Side-chain swaps in a nanobody against a bacterial DUF2185 domain-containing protein

The target is a bacterial DUF2185 domain-containing protein, or possibly one domain of it: MKIIEENKNKSAITTKYVVNNNSIIVSVFYDEDGDWQFFGKEEVSEEDAIVVSIQEMIDIDKSLVNLPDLKEGESAYRKNKESIWLIRK

The starting nanobody, numbered sequentially rather than by an antibody scheme: QVQLVESGGGVVQPGRSLRLSCAASGFSGGVYGKGWYRQAPGKQRELVASIGKVRSLINYADSVKGRFTISRDNSKNTMYLQMNSLKPEDTAVYYCATSSSTRLSERTVDHWGQGTQVTVSS

A model of the two together, with the target as the first chain:
Amino acid sequence: MKIIEENKNKSAITTKYVVNNNSIIVSVFYDEDGDWQFFGKEEVSEEDAIVVSIQEMIDIDKSLVNLPDLKEGESAYRKNKESIWLIRK
Amino acid sequence: QVQLVESGGGVVQPGRSLRLSCAASGFSGGVYGKGWYRQAPGKQRELVASIGKVRSLINYADSVKGRFTISRDNSKNTMYLQMNSLKPEDTAVYYCATSSSTRLSERTVDHWGQGTQVTVSS
């Protein structure tokens, strides 16, 4: 699944660090349920999670459109906002 | 349309086990919090067990810790509650529940099952 092909109104998970503190997204999961999760470098707990739309995530970080095609259960990571995405199985 | 169908309830003697199942269908994604509630006659509905989305964190009510186990099988879109060492105070209608919130609470539940009766008596 490529994020540019996803339903923009679909819910996704990110963190308060990404939304409120401008943390750079460095880890993206397309999980076993077909749901998207977007994280910065911070350690994540359930209390840190917030629900947004795919469109809201793209508005926060336009470089997400460069995410590779991910299968369910795959993730992508990068070092910083200027780095290419690498797939982790 | 979203449907949650519980099964596996029944009448059992104290000390026995039951396994409840919750089959989910018709949802369009964004189901994050999942779990089981129960309601005994004359009492408020209470959380029994839940699975969170992020890191799959599991919570149990103190009264069931060590006796009940929540699990899921994503390939069957089914959630389970294994209930061991059942006591008369576990007698209740058991409901599966789902939420679009990452944490399940009665205030955030979007969908309830119809309930399945569990009766523990000698």

Every structure and outcome here comes from computational prediction, not from an assay.

Step 1. The swap K53Y, in the binder's CDR2, is a predicted loss against the starting design, which stays the parent. A flexible, positive side chain gives way to a neutral aromatic one. Neither version is placed reliably on the target, so contacts cannot explain the result.

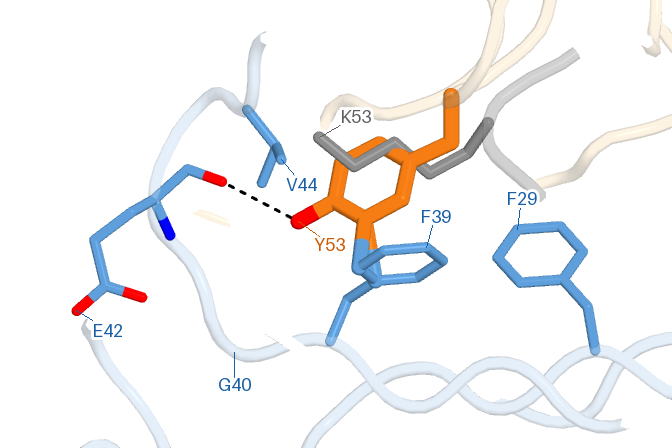
K53Y with target F29, F39, G40, E42 and V44, the old binder overlaid on the new pose; in close-ups the old side chain is gray, the new one orange and target residues blue. The close-ups each come from a single predicted structure, whose polar contacts are dashed; the text follows the consensus of the predictions, so the two can differ.

Step 2. With K53E, which reverses the charge at the same position, predicted affinity is lower and the swap is dropped. The binding geometry is again uncertain. Since both tyrosine and glutamate fall short of lysine, its charge or slender shape may matter.

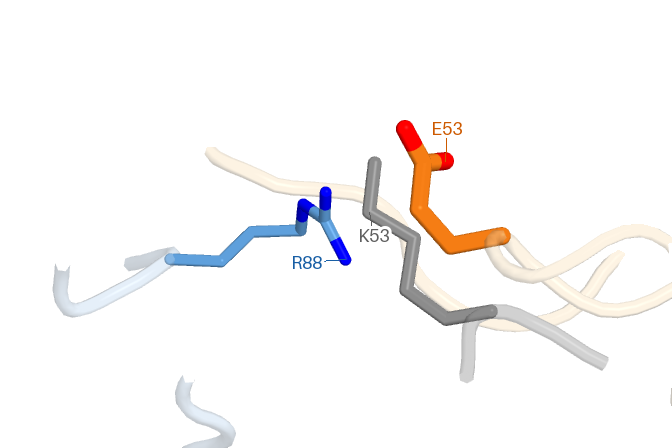
K53E with target R88, the old binder overlaid on the new pose.

Step 3. G52R, next door in CDR2, leaves predicted binding about the same. The model now settles on a placement, with the arginine lying against target E46 and forming a salt bridge to it. The charges are complementary, but the pairing brings no clear advantage and is not kept.

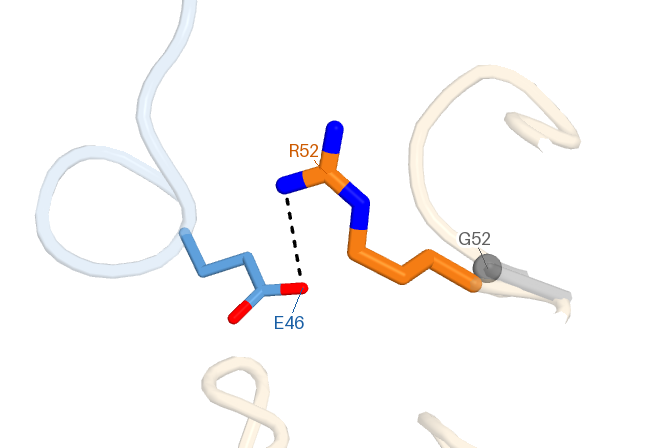
G52R with target E46, the old binder overlaid on the new pose.

Step 4. In CDR3, T102M makes no appreciable difference to predicted affinity. Where the parent has no dependable placement, this variant rests its longer, nonpolar side chain on target I13 and E46. The contacts do not reveal why that fails to help, and the parent is unchanged.

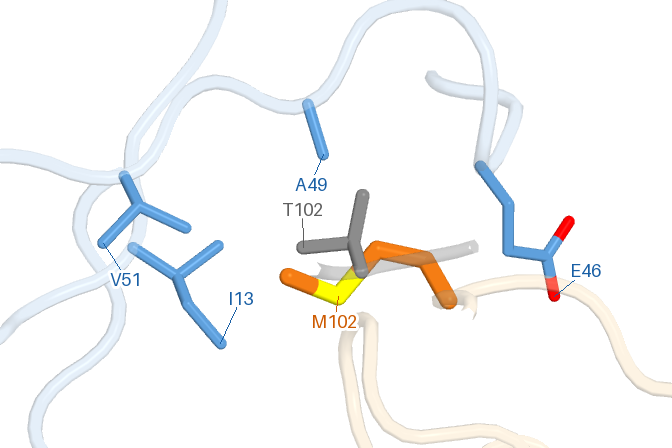
T102M with target I13, E46, A49 and V51.

Step 5. The paired CDR2 swaps K53N and V54S give a poorer predicted binder and are discarded. They trade a positive charge and a small hydrophobic group for neutral polar side chains. Neither design has trustworthy contacts, and the two effects cannot be separated.

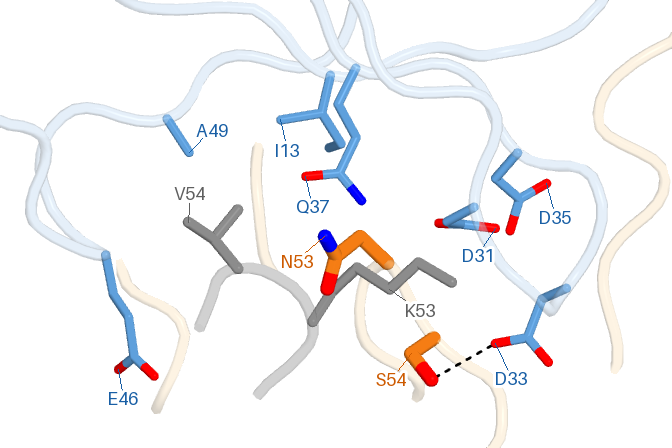
K53N and V54S with target I13, D31, D33, D35, Q37, E46 and A49.

Step 6. G30A, in CDR1, is predicted to boost binding, and this variant becomes the parent. The previously uncertain complex takes on a defined arrangement, in which the alanine only grazes target S11. So faint a contact hardly explains the gain; replacing glycine may instead limit the loop's flexibility.

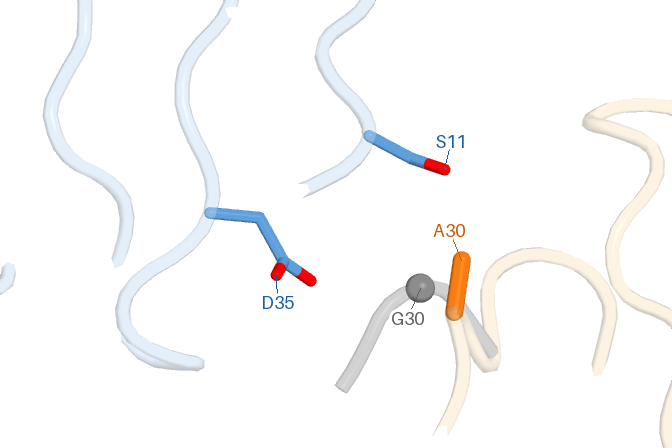
G30A with target S11 and D35.

Step 7. The CDR2 swap G52L is a predicted gain and is carried forward. Glycine scarcely reaches target E46, whereas leucine sits against it, plausibly using the nonpolar stem of the glutamate. Binder V54 also comes to rest on target I13 and A49, and the backbone of binder R55 hydrogen-bonds to target Q37. A better-seated CDR2 seems to outweigh the cost to binder Y32, which loses its hydrogen bonds to the backbone of target S11 and A12 and its packing against D35.

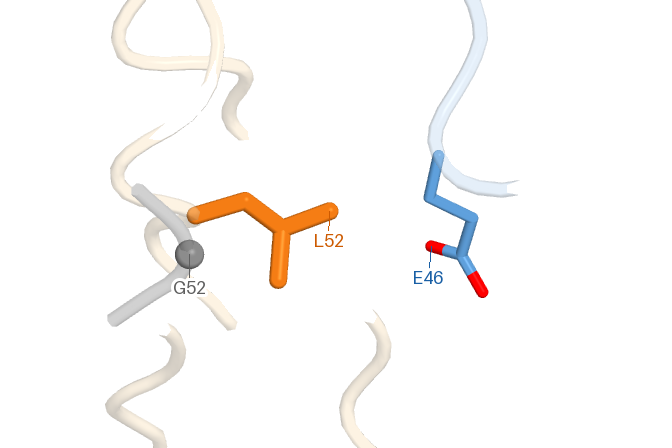
G52L with target E46.

Step 8. Together, A30S in CDR1 and S105T in CDR3 make a better predicted binder, and both enter the parent. A30 has no persistent contact by this stage, while serine adds a hydroxyl and hydrogen-bonds to target D35. Position 105 makes no lasting contact with either side chain. Binder Y32 regains its bonds to the backbone of target S11 and A12 and also bonds to the S11 side chain, while the backbones of binder K53 and R55 release target Q37. The contacts point toward S30, but neither swap is tested alone.

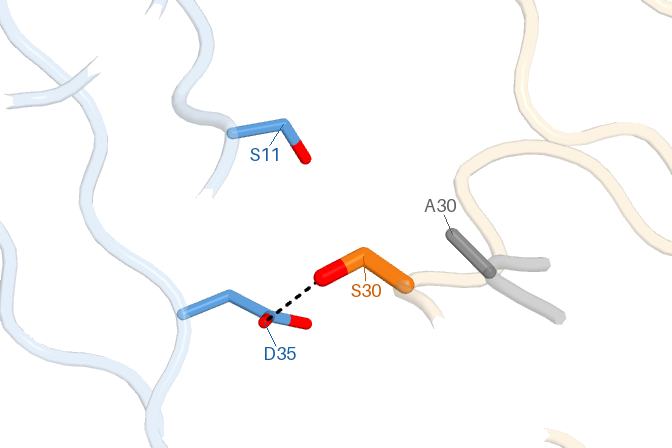
A30S with target S11 and D35.

Step 9. L57R, in CDR2, is predicted to diminish binding, so L57 stays. Leucine's packing against target E46 is replaced by a salt bridge. Binder N59 loses its hydrogen bond to E46, and binder N74 its bond to target E32. New contacts from binder R72 to E32, and from binder T102 and R103 to E46, do not compensate. The arginine may disturb an arrangement around the glutamate that is worth more than an added charge pair.

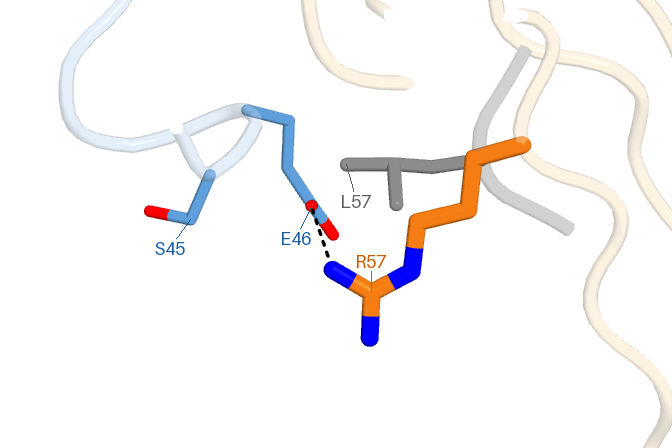
L57R with target S45 and E46.

Step 10. Predicted affinity is lower with L52V, and the parent keeps its leucine. Valine still meets target E46, but binder L57 no longer does, and binder V54 shifts from target I13 and A49 to V44. Binder R55 gains a backbone hydrogen bond to target Q37, and binder R72 a salt bridge to target E32. The shorter, beta-branched side chain appears to hold CDR2 less favorably for its neighbors' packing.

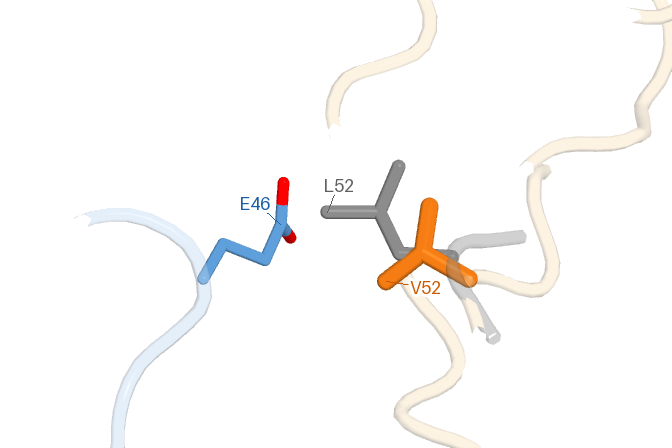
L52V with target E46.

Step 11. Combining K53D in CDR2 with T102I in CDR3 produces a large predicted loss, and neither is kept. In the parent, K53 lies against target I13 and D35 and forms salt bridges with D31, D33 and D35. T102 nestles against target I13, A49 and I50 and hydrogen-bonds to the A49 backbone. The variant cannot be placed with confidence. Aspartate would probably be repelled by the acidic cluster, and isoleucine lacks threonine's hydroxyl, so either swap or both could be responsible.

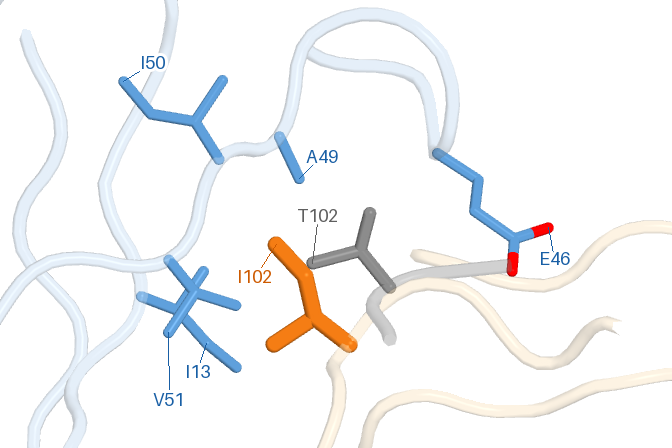
T102I with target I13, E46, A49, I50 and V51.

Step 12. L52N yields a far poorer predicted binder and is rejected. Leucine's contact with target E46 gives way to a complex with no reliable geometry. Asparagine branches like leucine but is polar, which suggests that hydrophobic character matters here as well as shape.

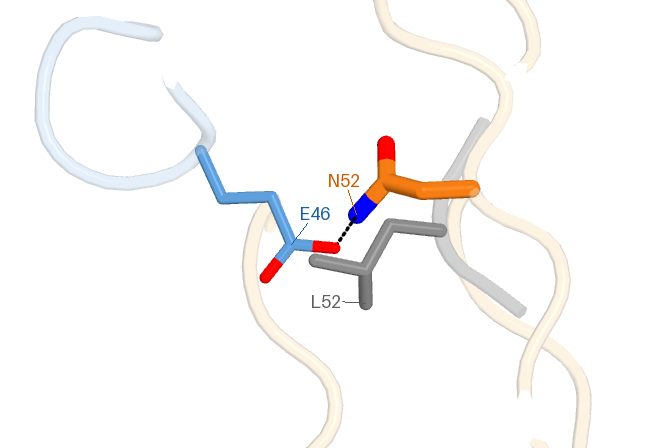
L52N with target E46.

Step 13. At the same CDR2 position, L52M is a predicted loss, leaving the parent as it is. Methionine preserves the packing against target E46, and the backbone of binder K53 gains a hydrogen bond to target Q37. However, binder L57 comes away from E46, and binder Y32 loses its bond to the side chain of target S11. A flexible, unbranched nonpolar chain seems an incomplete substitute for leucine.

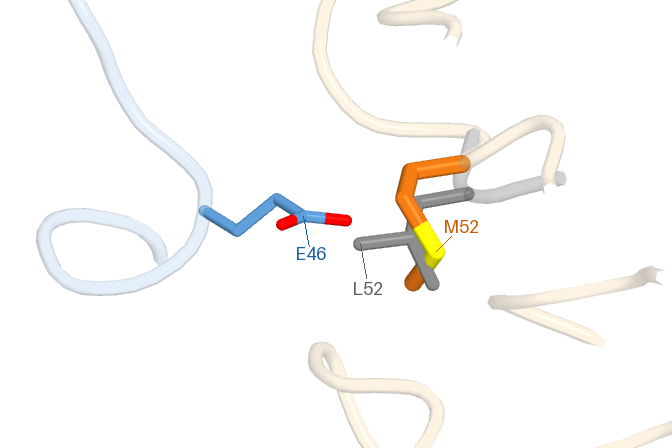
L52M with target E46.

Step 14. With L52H, predicted affinity is much lower, and the swap is set aside. Histidine keeps the contact with target E46 and adds a hydrogen bond to it. Further bonds form from the backbones of binder K53 and R55 to target Q37, and from binder N74 to the backbone of target E32. In CDR1, though, S30 loses its bond to target D35 and Y32 its bonds to target S11. The rigid polar ring may shift the binder at that loop's expense, so an extra local hydrogen bond need not improve the whole interface.

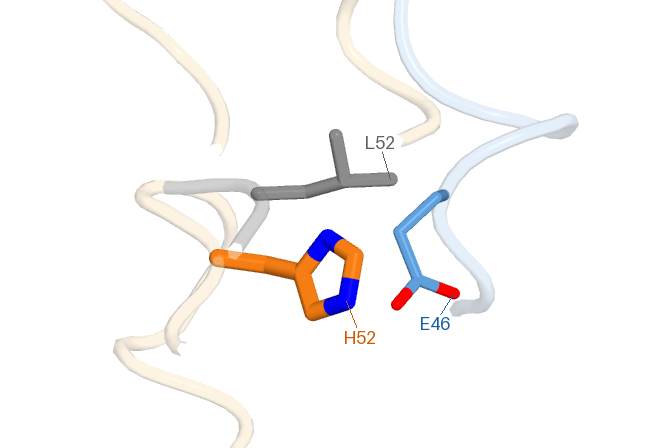
L52H with target E46.

Step 15. Y32F, in CDR1, raises predicted affinity and joins the parent. Tyrosine hydrogen-bonds to target S11 and to the backbone of S11 and A12, while lying against S11, I13, D35 and V51. Phenylalanine gives up those bonds, retains the packing and extends it to A12. Binder R103 also gains contact with target E46. The ring appears to be what this partly hydrophobic site favors, and the hydroxyl's bonds may not repay the cost of taking it out of water.

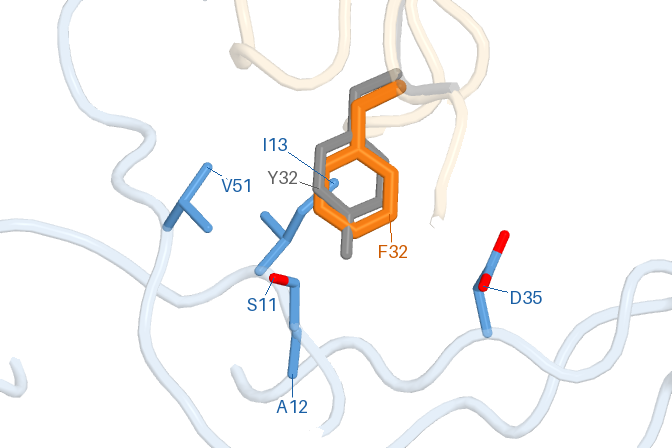
Y32F with target S11, A12, I13, D35 and V51.

Step 16. The CDR2 swap L52K is predicted to diminish binding sharply and is not adopted. Although lysine could in principle pair with target E46, against which leucine rests, the model finds no convincing placement. Along with the neutral result for arginine in the starting design, this suggests that position 52 benefits from nonpolar fit more than from an opposite charge.

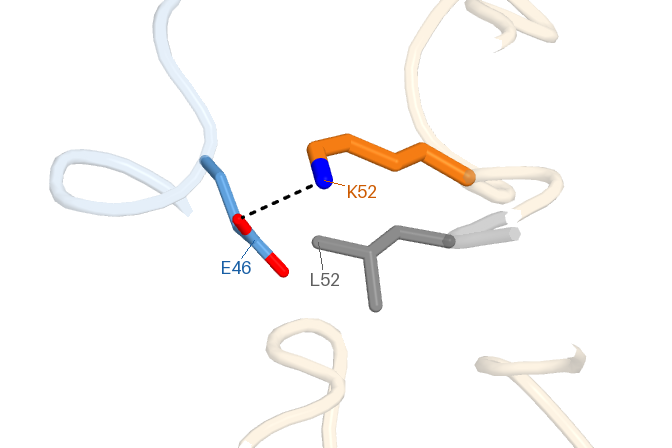
L52K with target E46.

Step 17. Predicted affinity is essentially unchanged by S100R in CDR3, and the serine is retained. Both side chains merely brush target V51. The position seems peripheral, giving the added length and charge little to engage.

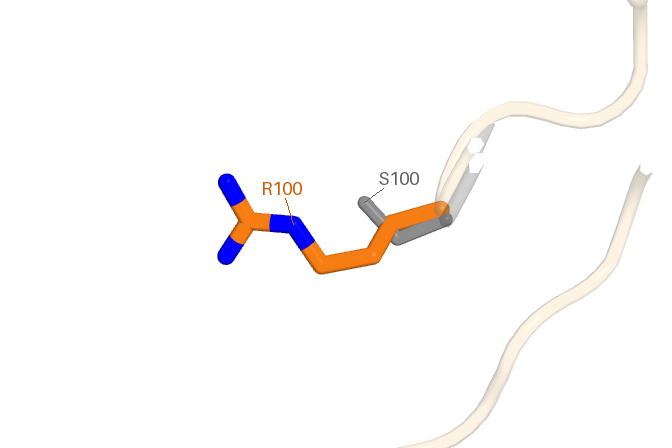
S100R, with no target residue near enough to be drawn.

Step 18. K53Y, this time made in the current parent, is a large predicted loss and is dropped. The lysine lies against target I13, D31 and D35, forms salt bridges with D31, D33 and D35, and bonds through its backbone to Q37. With tyrosine, the complex is no longer well defined. A bulky neutral ring cannot supply those charge pairs, a likely reason that is also consistent with step 1.

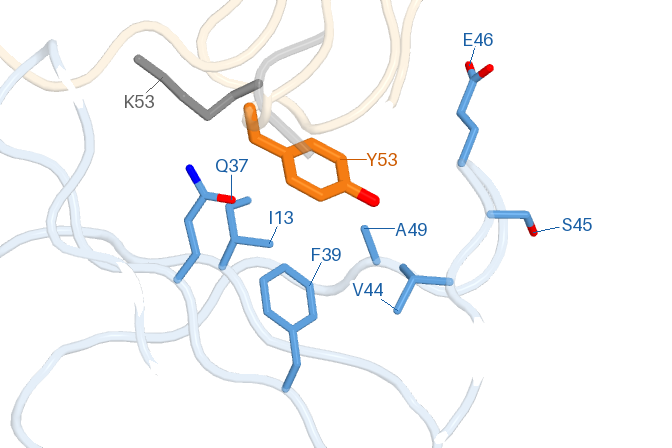
K53Y with target I13, Q37, F39, V44, S45, E46 and A49.

Step 19. K53R and R55K, made together in CDR2, give a much poorer predicted binder, and the parent stands. Beforehand, K53 engages the target's aspartate cluster and R55 leans on target F39; afterward, no placement is dependable. Both swaps conserve positive charge, so charge alone is evidently not enough. Arginine may fit the cluster badly, or lysine may cover the aromatic ring less well than arginine does, but neither effect is isolated.

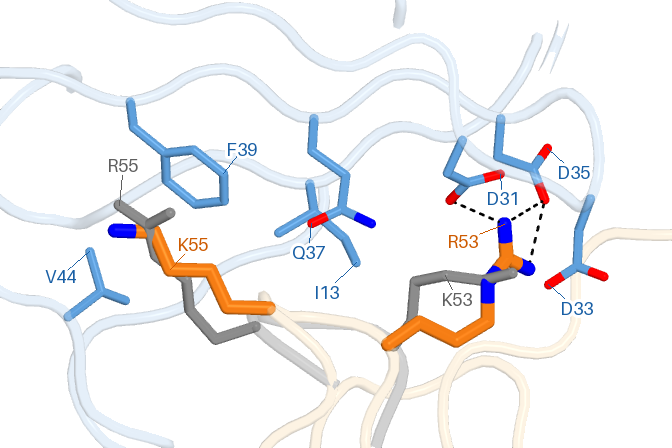
K53R and R55K with target I13, D31, D33, D35, Q37, F39 and V44.

The best design overall is the parent established in step 15, which differs from the start by G30S, Y32F, G52L and S105T. It is a far better predicted binder than the starting nanobody, although confidence in its modelled interface is only moderate.

Final sequence: QVQLVESGGGVVQPGRSLRLSCAASGFSGSVFGKGWYRQAPGKQRELVASILKVRSLINYADSVKGRFTISRDNSKNTMYLQMNSLKPEDTAVYYCATSSSTRLTERTVDHWGQGTQVTVSS

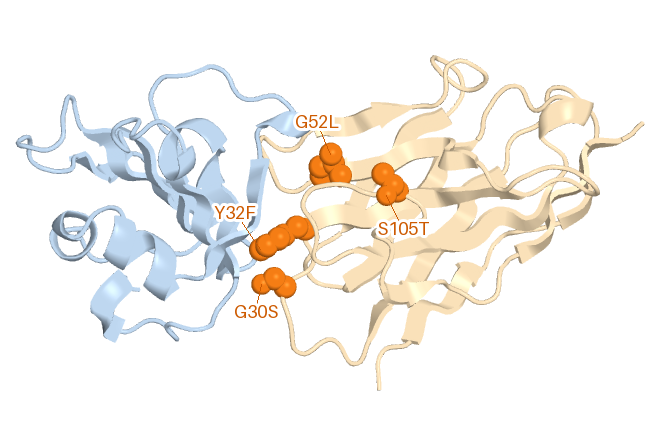
The whole final complex, with the target pale blue, the binder pale orange and the side chains that differ from the start shown as orange spheres.

For this target, the predictions favor a binder that engages an acidic cluster, a hydrophobic strand surface and the surroundings of E46. The cluster of target D31, D33 and D35 is served by lysine at binder position 53, supported by a salt bridge from framework R72 to D33 and a hydrogen bond from the small, polar S30 to D35. On the hydrophobic surface, binder position 32 does better with phenylalanine than tyrosine against target A12, I13 and V51. Binder V54 covers target I13, F39 and A49, binder R55 rests on F39, and binder T102 combines packing against I13, A49 and I50 with a bond to the A49 backbone, though the side-chain preferences at these positions are less well established. Around target E46, the predictions favor leucines at binder positions 52 and 57, accompanied by a hydrogen bond from N59 and packing from R103.

The predictions argue against replacing binder K53, since every variant lacking it fares worse, whether changed alone or in a pair. They also disfavor glycine at positions 30 and 52. Relative to L52, the other nonpolar side chains tried lower predicted affinity, and the polar or charged ones lower it greatly. Adding positive charge beside target E46 brings no predicted gain at either binder position 52 or 57, where well-fitted nonpolar packing does better than an extra salt bridge or hydrogen bond.